# Mutating a minibinder against a Rhodococcus DUF222 protein

The target is a DUF222 domain-containing protein from Rhodococcus sp. 114MFTsu3.1.

Target sequence, possibly a single domain: MLMGDEGSGTAVDDSAVGDAAVGDAAVDSTGSVLPIEAAYLAQVVATLERQVEILSRMNMRGASTADQRAVLVRTEAVTRSLFGQSHTWLADLMDLRGLDDIWGSVPDALAVLLRISRRRAGQRIRLAETLGTRTAMTGERLAPELPATAAAAQEGVLDEEPQEVIRKFFRRLGSKSDVETRASAERQLAQLARELGPDEFAAAA

Starting binder sequence: SESIEEMVERFKRIARSDPDEAKKLAERIVEKAEKSGSLSEEQKSALLLLSLILEAGFSEDEEDWRFISRIIIRIFKRLLQ

In silico complex, binder last:
Amino acid sequence: MLMGDEGSGTAVDDSAVGDAAVGDAAVDSTGSVLPIEAAYLAQVVATLERQVEILSRMNMRGASTADQRAVLVRTEAVTRSLFGQSHTWLADLMDLRGLDDIWGSVPDALAVLLRISRRRAGQRIRLAETLGTRTAMTGERLAPELPATAAAAQEGVLDEEPQEVIRKFFRRLGSKSDVETRASAERQLAQLARELGPDEFAAAA
Amino acid sequence: SESIEEMVERFKRIARSDPDEAKKLAERIVEKAEKSGSLSEEQKSALLLLSLILEAGFSEDEEDWRFISRIIIRIFKRLLQ
């Protein structure tokens, strides 16, 4: 059987990952050499995919309903955290012009790449521009435009809709309020959004 | 004369069914609370946020308003503490 599964052989492969990442011509031998992180990044994503596949084969009816609820809650938070983190991944990709050679405009390219509607691609782009970590012309990493909201999203405590509504709020607010008022409003709004529970009307209390 | 607490309970009842009237009611609550004259710094900050939210004009979009009205109710809870 597979107890000695040589495929797992390897913390040693972590040092080879360094070499593979440097040698990964699939990324870009023309203008950029990805650091040793490229092979490690691919390994991390593959590990995540394997865990999702394992979960998909589990028959949850063998667990208590309390455990089934816990799995549902915990996996929801993971889904939200991945979405929140994706704002930076997409912002970085756009900043590097990494969608320009795929097809059509950037929203068209993203829609093709992710298999989503063009409308949804536009929404993802707007969220990424607002909630993603930014990069200055000097290469310096800058906090997102809405850092408290971005942090909540990355922590997996916000659904997508609250993120879009908060983005719309600050777009509509525009430059009418000074920087400190906007920052205070954003911190409060993000905290209130974290606290949302069941529909307050249904609770009636 | 209706108390702020009574106005908040009325807001909760109409928020889903009549967003425009709920928004107008929330605006009246802000005005009444500002006139009270004994607000903590946290309450003043919460009222400012509420005023900005109401100015942003979300009552026309049903999905946005569902989220926003829940936020407004939580702000009211902070004001009434």

All structures and binding outcomes here are computed predictions, not laboratory measurements.

## p.Leu52Phe and p.Asp64Lys

How does the starting binder respond to p.Leu52Phe in helix 3 and p.Asp64Lys in helix 4?

Computed binding goes down sharply, so the starting binder remains the working design. Its Leu52 rests against target Phe169 and Leu173, while its Asp64 forms a salt bridge with target Lys168. Lysine could turn that attraction into repulsion, but the mutant cannot be placed reliably enough to tell.

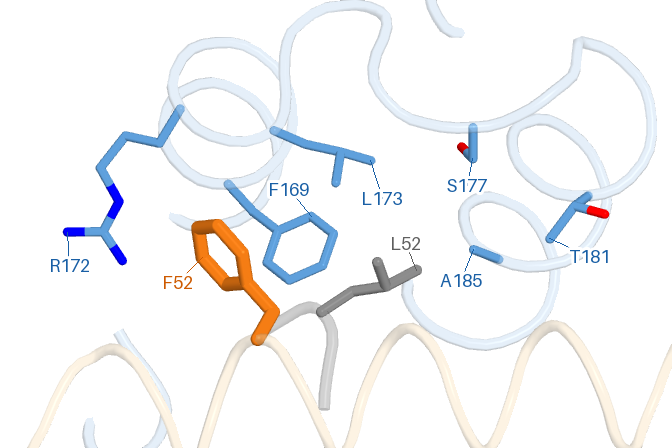
p.Leu52Phe near target Phe169 and Leu173, with the old side chain gray, the new one orange and target residues blue. Only one of the repeated predictions is pictured each time, with dashes for its possible hydrogen bonds; the text goes by what most predictions agree on, which may be fewer bonds.

## p.Leu48His and p.Glu63Tyr

What follows from p.Leu48His in helix 3 and p.Glu63Tyr in helix 4?

Predicted binding is essentially unchanged, and neither mutation is kept. Histidine settles against target Thr181, which leucine only grazes, and tyrosine extends a marginal contact with target Glu161 across Pro162 and Val165. Binder Leu52 and Phe58 lose some packing, perhaps cancelling these gains.

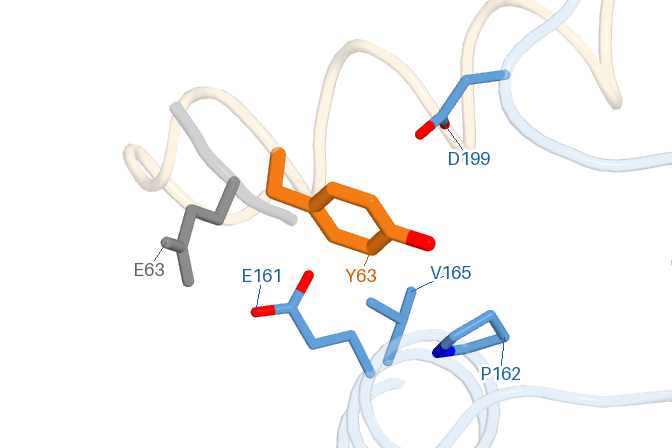
p.Glu63Tyr beside target Glu161, Pro162 and Val165.

## p.Phe67Asn and p.Ile73Leu

What happens when helix 4 takes p.Phe67Asn and p.Ile73Leu?

The design badly underperforms in silico and is dropped, with no dependable bound structure. In the working design, Phe67 covers target Pro162, Val165, Ala193 and Leu196, and binder Ile73 meets target Phe201. Small, polar asparagine is a likelier culprit than the conservative leucine, though the two are not separated.

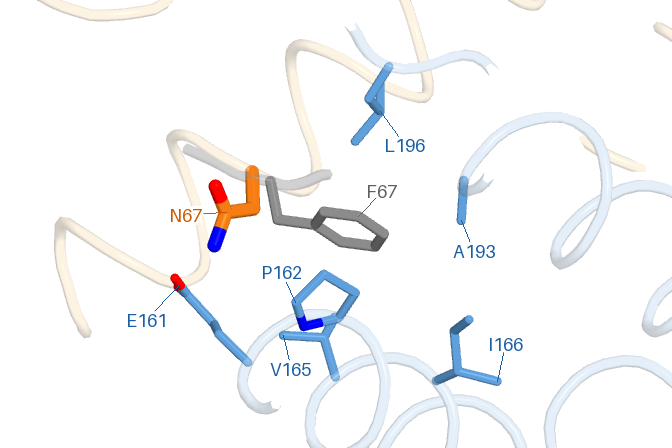
p.Phe67Asn, overlaid on the earlier pose, among target Pro162, Val165, Ala193 and Leu196.

## p.Ile68Leu and p.Ile73Val

How do p.Ile68Leu and p.Ile73Val, both in helix 4, affect binding?

The pair outperforms in silico and becomes part of the working design. Binder position 68 still touches target Val165, and position 73 target Phe201. Elsewhere, the backbone of binder Ala46 gains a hydrogen bond to target Gln188, and binder Asp61 a salt bridge to target Lys168. Reshaping these hydrophobic side chains may seat the helices better, but neither mutation alone can be credited.

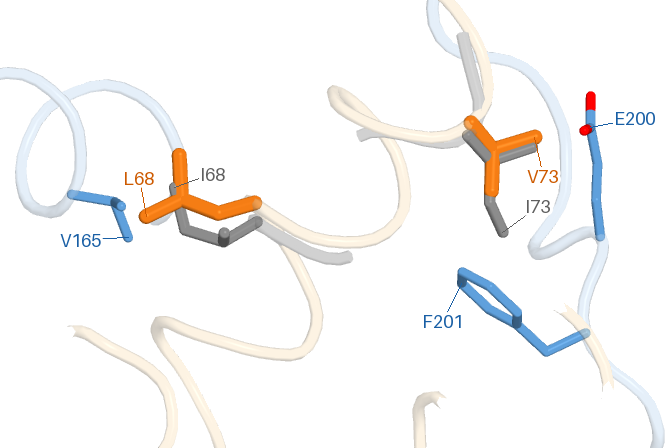
p.Ile68Leu and p.Ile73Val with target Val165, Glu200 and Phe201.

## p.Leu49Tyr and p.Ile75Lys

Where do p.Leu49Tyr in helix 3 and p.Ile75Lys in helix 4 lead?

By the model, this design is far less likely to bind, and it is discarded. Binder Leu49 normally nestles against target Ala185, Gln188 and Leu189, and binder Ile75 against target Leu192. A bulky ring and a charge plausibly suit this largely nonpolar surface poorly, although no trustworthy complex emerges to confirm it.

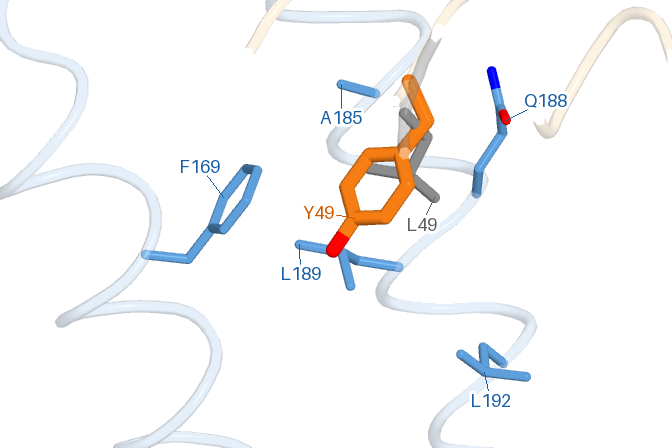
p.Leu49Tyr facing target Ala185, Gln188 and Leu189.

## p.Phe11Glu and p.Arg16Leu

What do p.Phe11Glu and p.Arg16Leu do in helix 1?

They are expected to reduce affinity greatly and are not kept. Binder Arg16 pairs with target Asp199 and leans on target Phe201, which binder Phe11 brushes. Neither replacement holds a lasting contact, and binder Ala15 also leaves that ring, suggesting that helix 1 disengages.

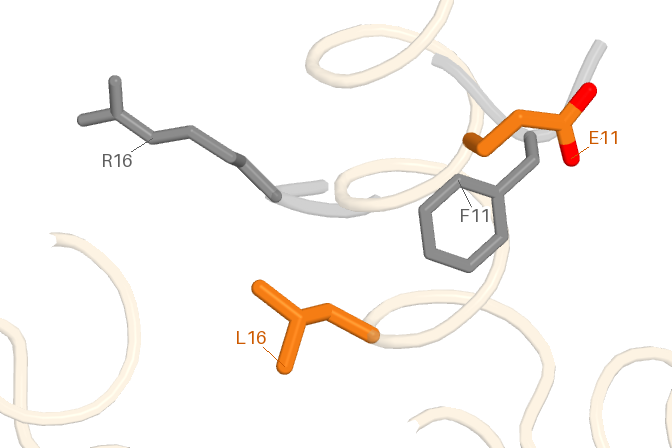
p.Phe11Glu and p.Arg16Leu, with the old binder overlaid on the new pose and no target residue near enough to draw.

## p.Leu52Gln and p.Asp64Phe

How does a design with p.Leu52Gln and p.Asp64Phe compare?

It is far inferior by the score, so the working design stands. Glutamine trades leucine's glancing contacts for a hydrogen bond to target Ser177. Phenylalanine lies against target Val165 and Lys168 but cannot reproduce aspartate's salt bridge. That loss, along with binder Ala46's hydrogen bond, may outweigh the gains.

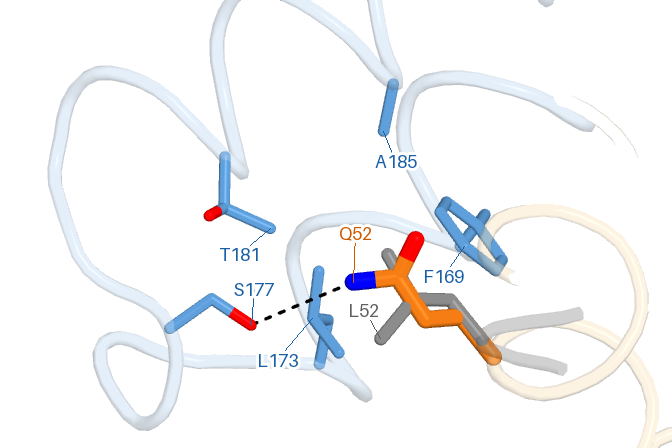
p.Leu52Gln near target Phe169, Leu173 and Ser177.

## p.Glu60Asp and p.Glu63Ile

What is the effect of p.Glu60Asp in a loop and p.Glu63Ile in helix 4?

Computed binding goes down, and both are set aside. Binder position 60 has no stable target contact either way. Isoleucine keeps glutamate's packing against target Glu161 without the like charge, so local contacts do not explain the decline. Farther off, binder Arg16 releases target Asp199 and Phe201, which may matter more.

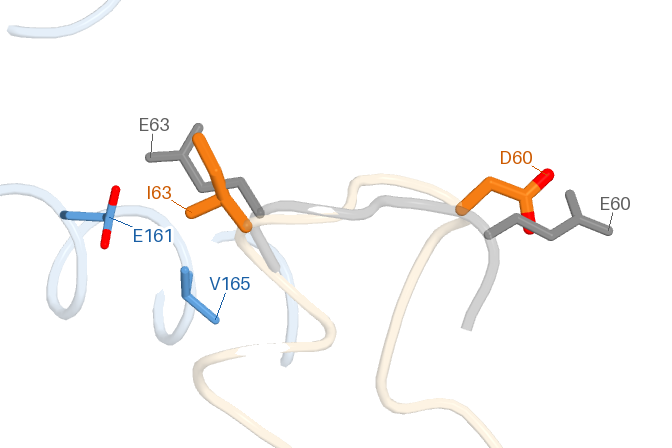
p.Glu60Asp and p.Glu63Ile with target Glu161 and Val165.

## p.Lys12Phe and p.Gly57His

How does the binder fare with p.Lys12Phe in helix 1 and p.Gly57His in a loop?

It underperforms heavily in silico, and neither mutation stays. The backbone hydrogen bond from binder Gly57 to target Arg172 dwindles to a faint touch, perhaps because the loop needs glycine's flexibility. Phenylalanine loses lysine's slight contact with target Phe201, and binder Arg16 again loses its salt bridge.

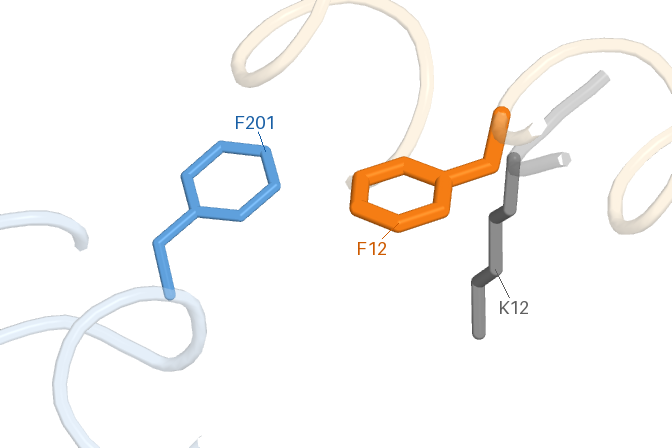
p.Lys12Phe shown with target Phe201.

## p.Ser69Val and p.Arg70Pro

What comes of placing p.Ser69Val and p.Arg70Pro in helix 4?

The result is inferior by the score and is not adopted. Binder position 69 shifts from target Phe201 to Ala203 and Ala204. Proline retains packing against target Leu196 and Phe201 but lacks arginine's hydrogen bond to the target Gly197 backbone. It may also distort the helix.

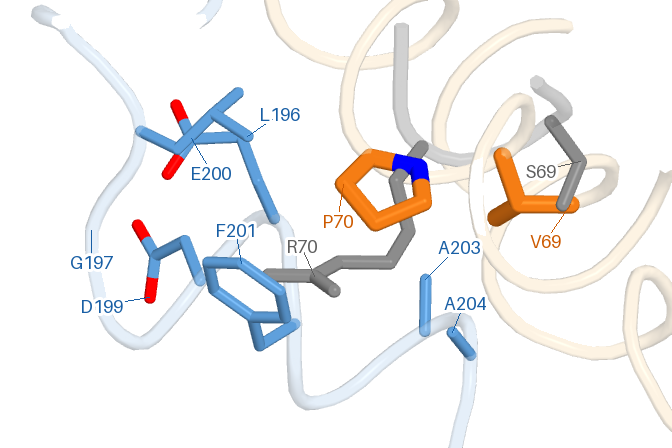
p.Ser69Val and p.Arg70Pro near target Leu196, Gly197, Phe201 and Ala204.

## p.Ser45Arg and p.Arg74Lys

What changes with p.Ser45Arg in helix 3 and p.Arg74Lys in helix 4?

Together they are expected to enhance affinity, and both enter the working design. Binder position 45 keeps its backbone hydrogen bond to target Gln188 but loses the side-chain one. Lysine replaces arginine's salt bridge to target Glu195 with a hydrogen bond to that residue's backbone.

The benefit may be indirect, through helix 1. Binder Phe11 now packs against target Phe201, binder Lys12 bonds backbone to backbone with target Ala202, and binder Arg16 reaches target Ala204.

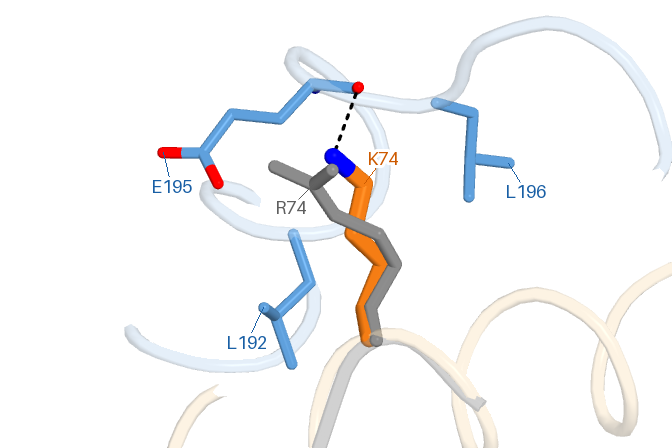
p.Arg74Lys beside target Leu192, Glu195 and Leu196.

## p.Glu63Arg and p.Arg70Tyr

Which way do p.Glu63Arg and p.Arg70Tyr move the prediction?

Computed binding falls steeply, leaving the working design unchanged. Binder Arg63 touches target Glu161, as glutamate does, without forming a salt bridge. Tyrosine keeps only target Phe201, giving up arginine's links to target Leu196, Gly197 and Asp199. Those losses, and the loosening of helix 1, probably contribute.

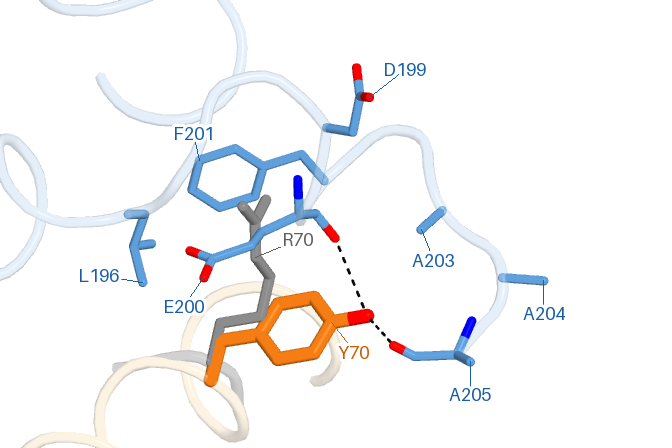
p.Arg70Tyr among target Leu196, Asp199 and Phe201.

## p.Ile53Leu and p.Asp64Leu

How do p.Ile53Leu in helix 3 and p.Asp64Leu in helix 4 perform?

The model rates this design much less likely to bind, so it is dropped. Binder Leu53 adds target Leu189 to an existing contact with target Phe169. Binder Asp64, now paired with target Arg172, gives way to nonpolar packing against target Val165 and Lys168. Again, packing seems a poor substitute for the acid.

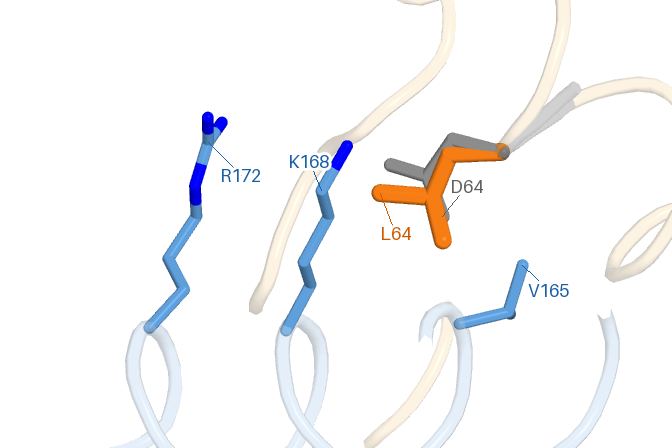
p.Asp64Leu facing target Val165, Lys168 and Arg172.

## p.Lys12Met and p.Arg70Asn

What results from combining p.Lys12Met with p.Arg70Asn?

A large reduction in affinity is expected, and neither is retained. Methionine lies against target Phe201 but loses lysine's salt bridge to target Glu200 and backbone bond to target Ala202. Asparagine bonds to the target Glu200 backbone instead of Gly197 and Asp199. Removing positive charges beside this acidic loop is a plausible cause.

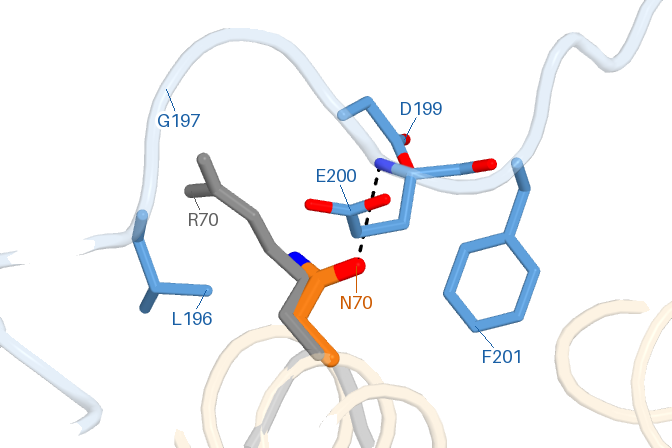
p.Arg70Asn near target Gly197, Asp199 and Glu200.

## p.Leu49Val and p.Leu68Ile

What happens when p.Leu49Val accompanies the reversion p.Leu68Ile?

By the score, the design is far inferior and is not carried forward. The shorter valine keeps target Ala185 and Gln188 but no longer reaches Leu189, while binder position 68 stays on target Val165. Binder Arg45 and Asp64 lose polar contacts, suggesting that small shape changes spread across the interface.

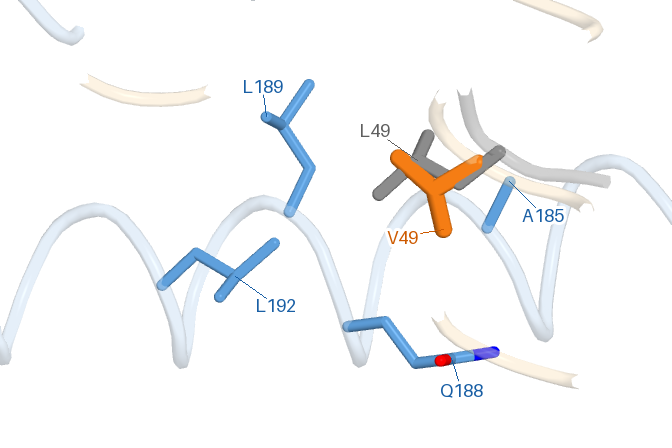
p.Leu49Val beside target Ala185, Gln188 and Leu189.

## What this target wants from a binder

The best design carries p.Ser45Arg, p.Ile68Leu, p.Ile73Val and p.Arg74Lys. It far outperforms the starting binder in silico, and its interface is predicted with confidence.

Final sequence: SESIEEMVERFKRIARSDPDEAKKLAERIVEKAEKSGSLSEEQKRALLLLSLILEAGFSEDEEDWRFLSRIIVKIFKRLLQ

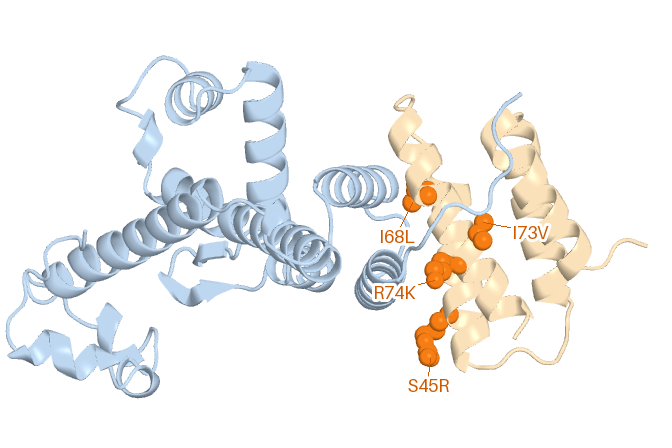
The final complex, with the target pale blue, the binder pale orange and the mutated side chains as orange spheres.

The predictions favor a hydrophobic center, with binder Leu49, Ile53, Phe67, Leu68, Ile71 and Ile75 covering target Val165, Phe169, Leu189, Leu192 and Leu196. Binder Phe11, Ala15 and Val73 supply nonpolar packing around target Phe201.

Around that center, they favor complementary charges. Binder Lys12, Arg16, Arg70 and Lys77 face target Asp199 and Glu200, while binder Asp61 and Asp64 face target Lys168 and Arg172. Binder Arg45, Gly57 and Lys74 add hydrogen bonds involving backbone atoms.

Because mutations come in pairs, individual preferences remain inferences. Still, the predictions argue against removing the charges at binder positions 12, 16, 64 and 70, putting polar side chains at 67 or 75, resizing Leu49, or replacing Leu52 or Gly57. They favor modest substitutions that keep helix 1 engaged over extra packing bought at the cost of salt bridges.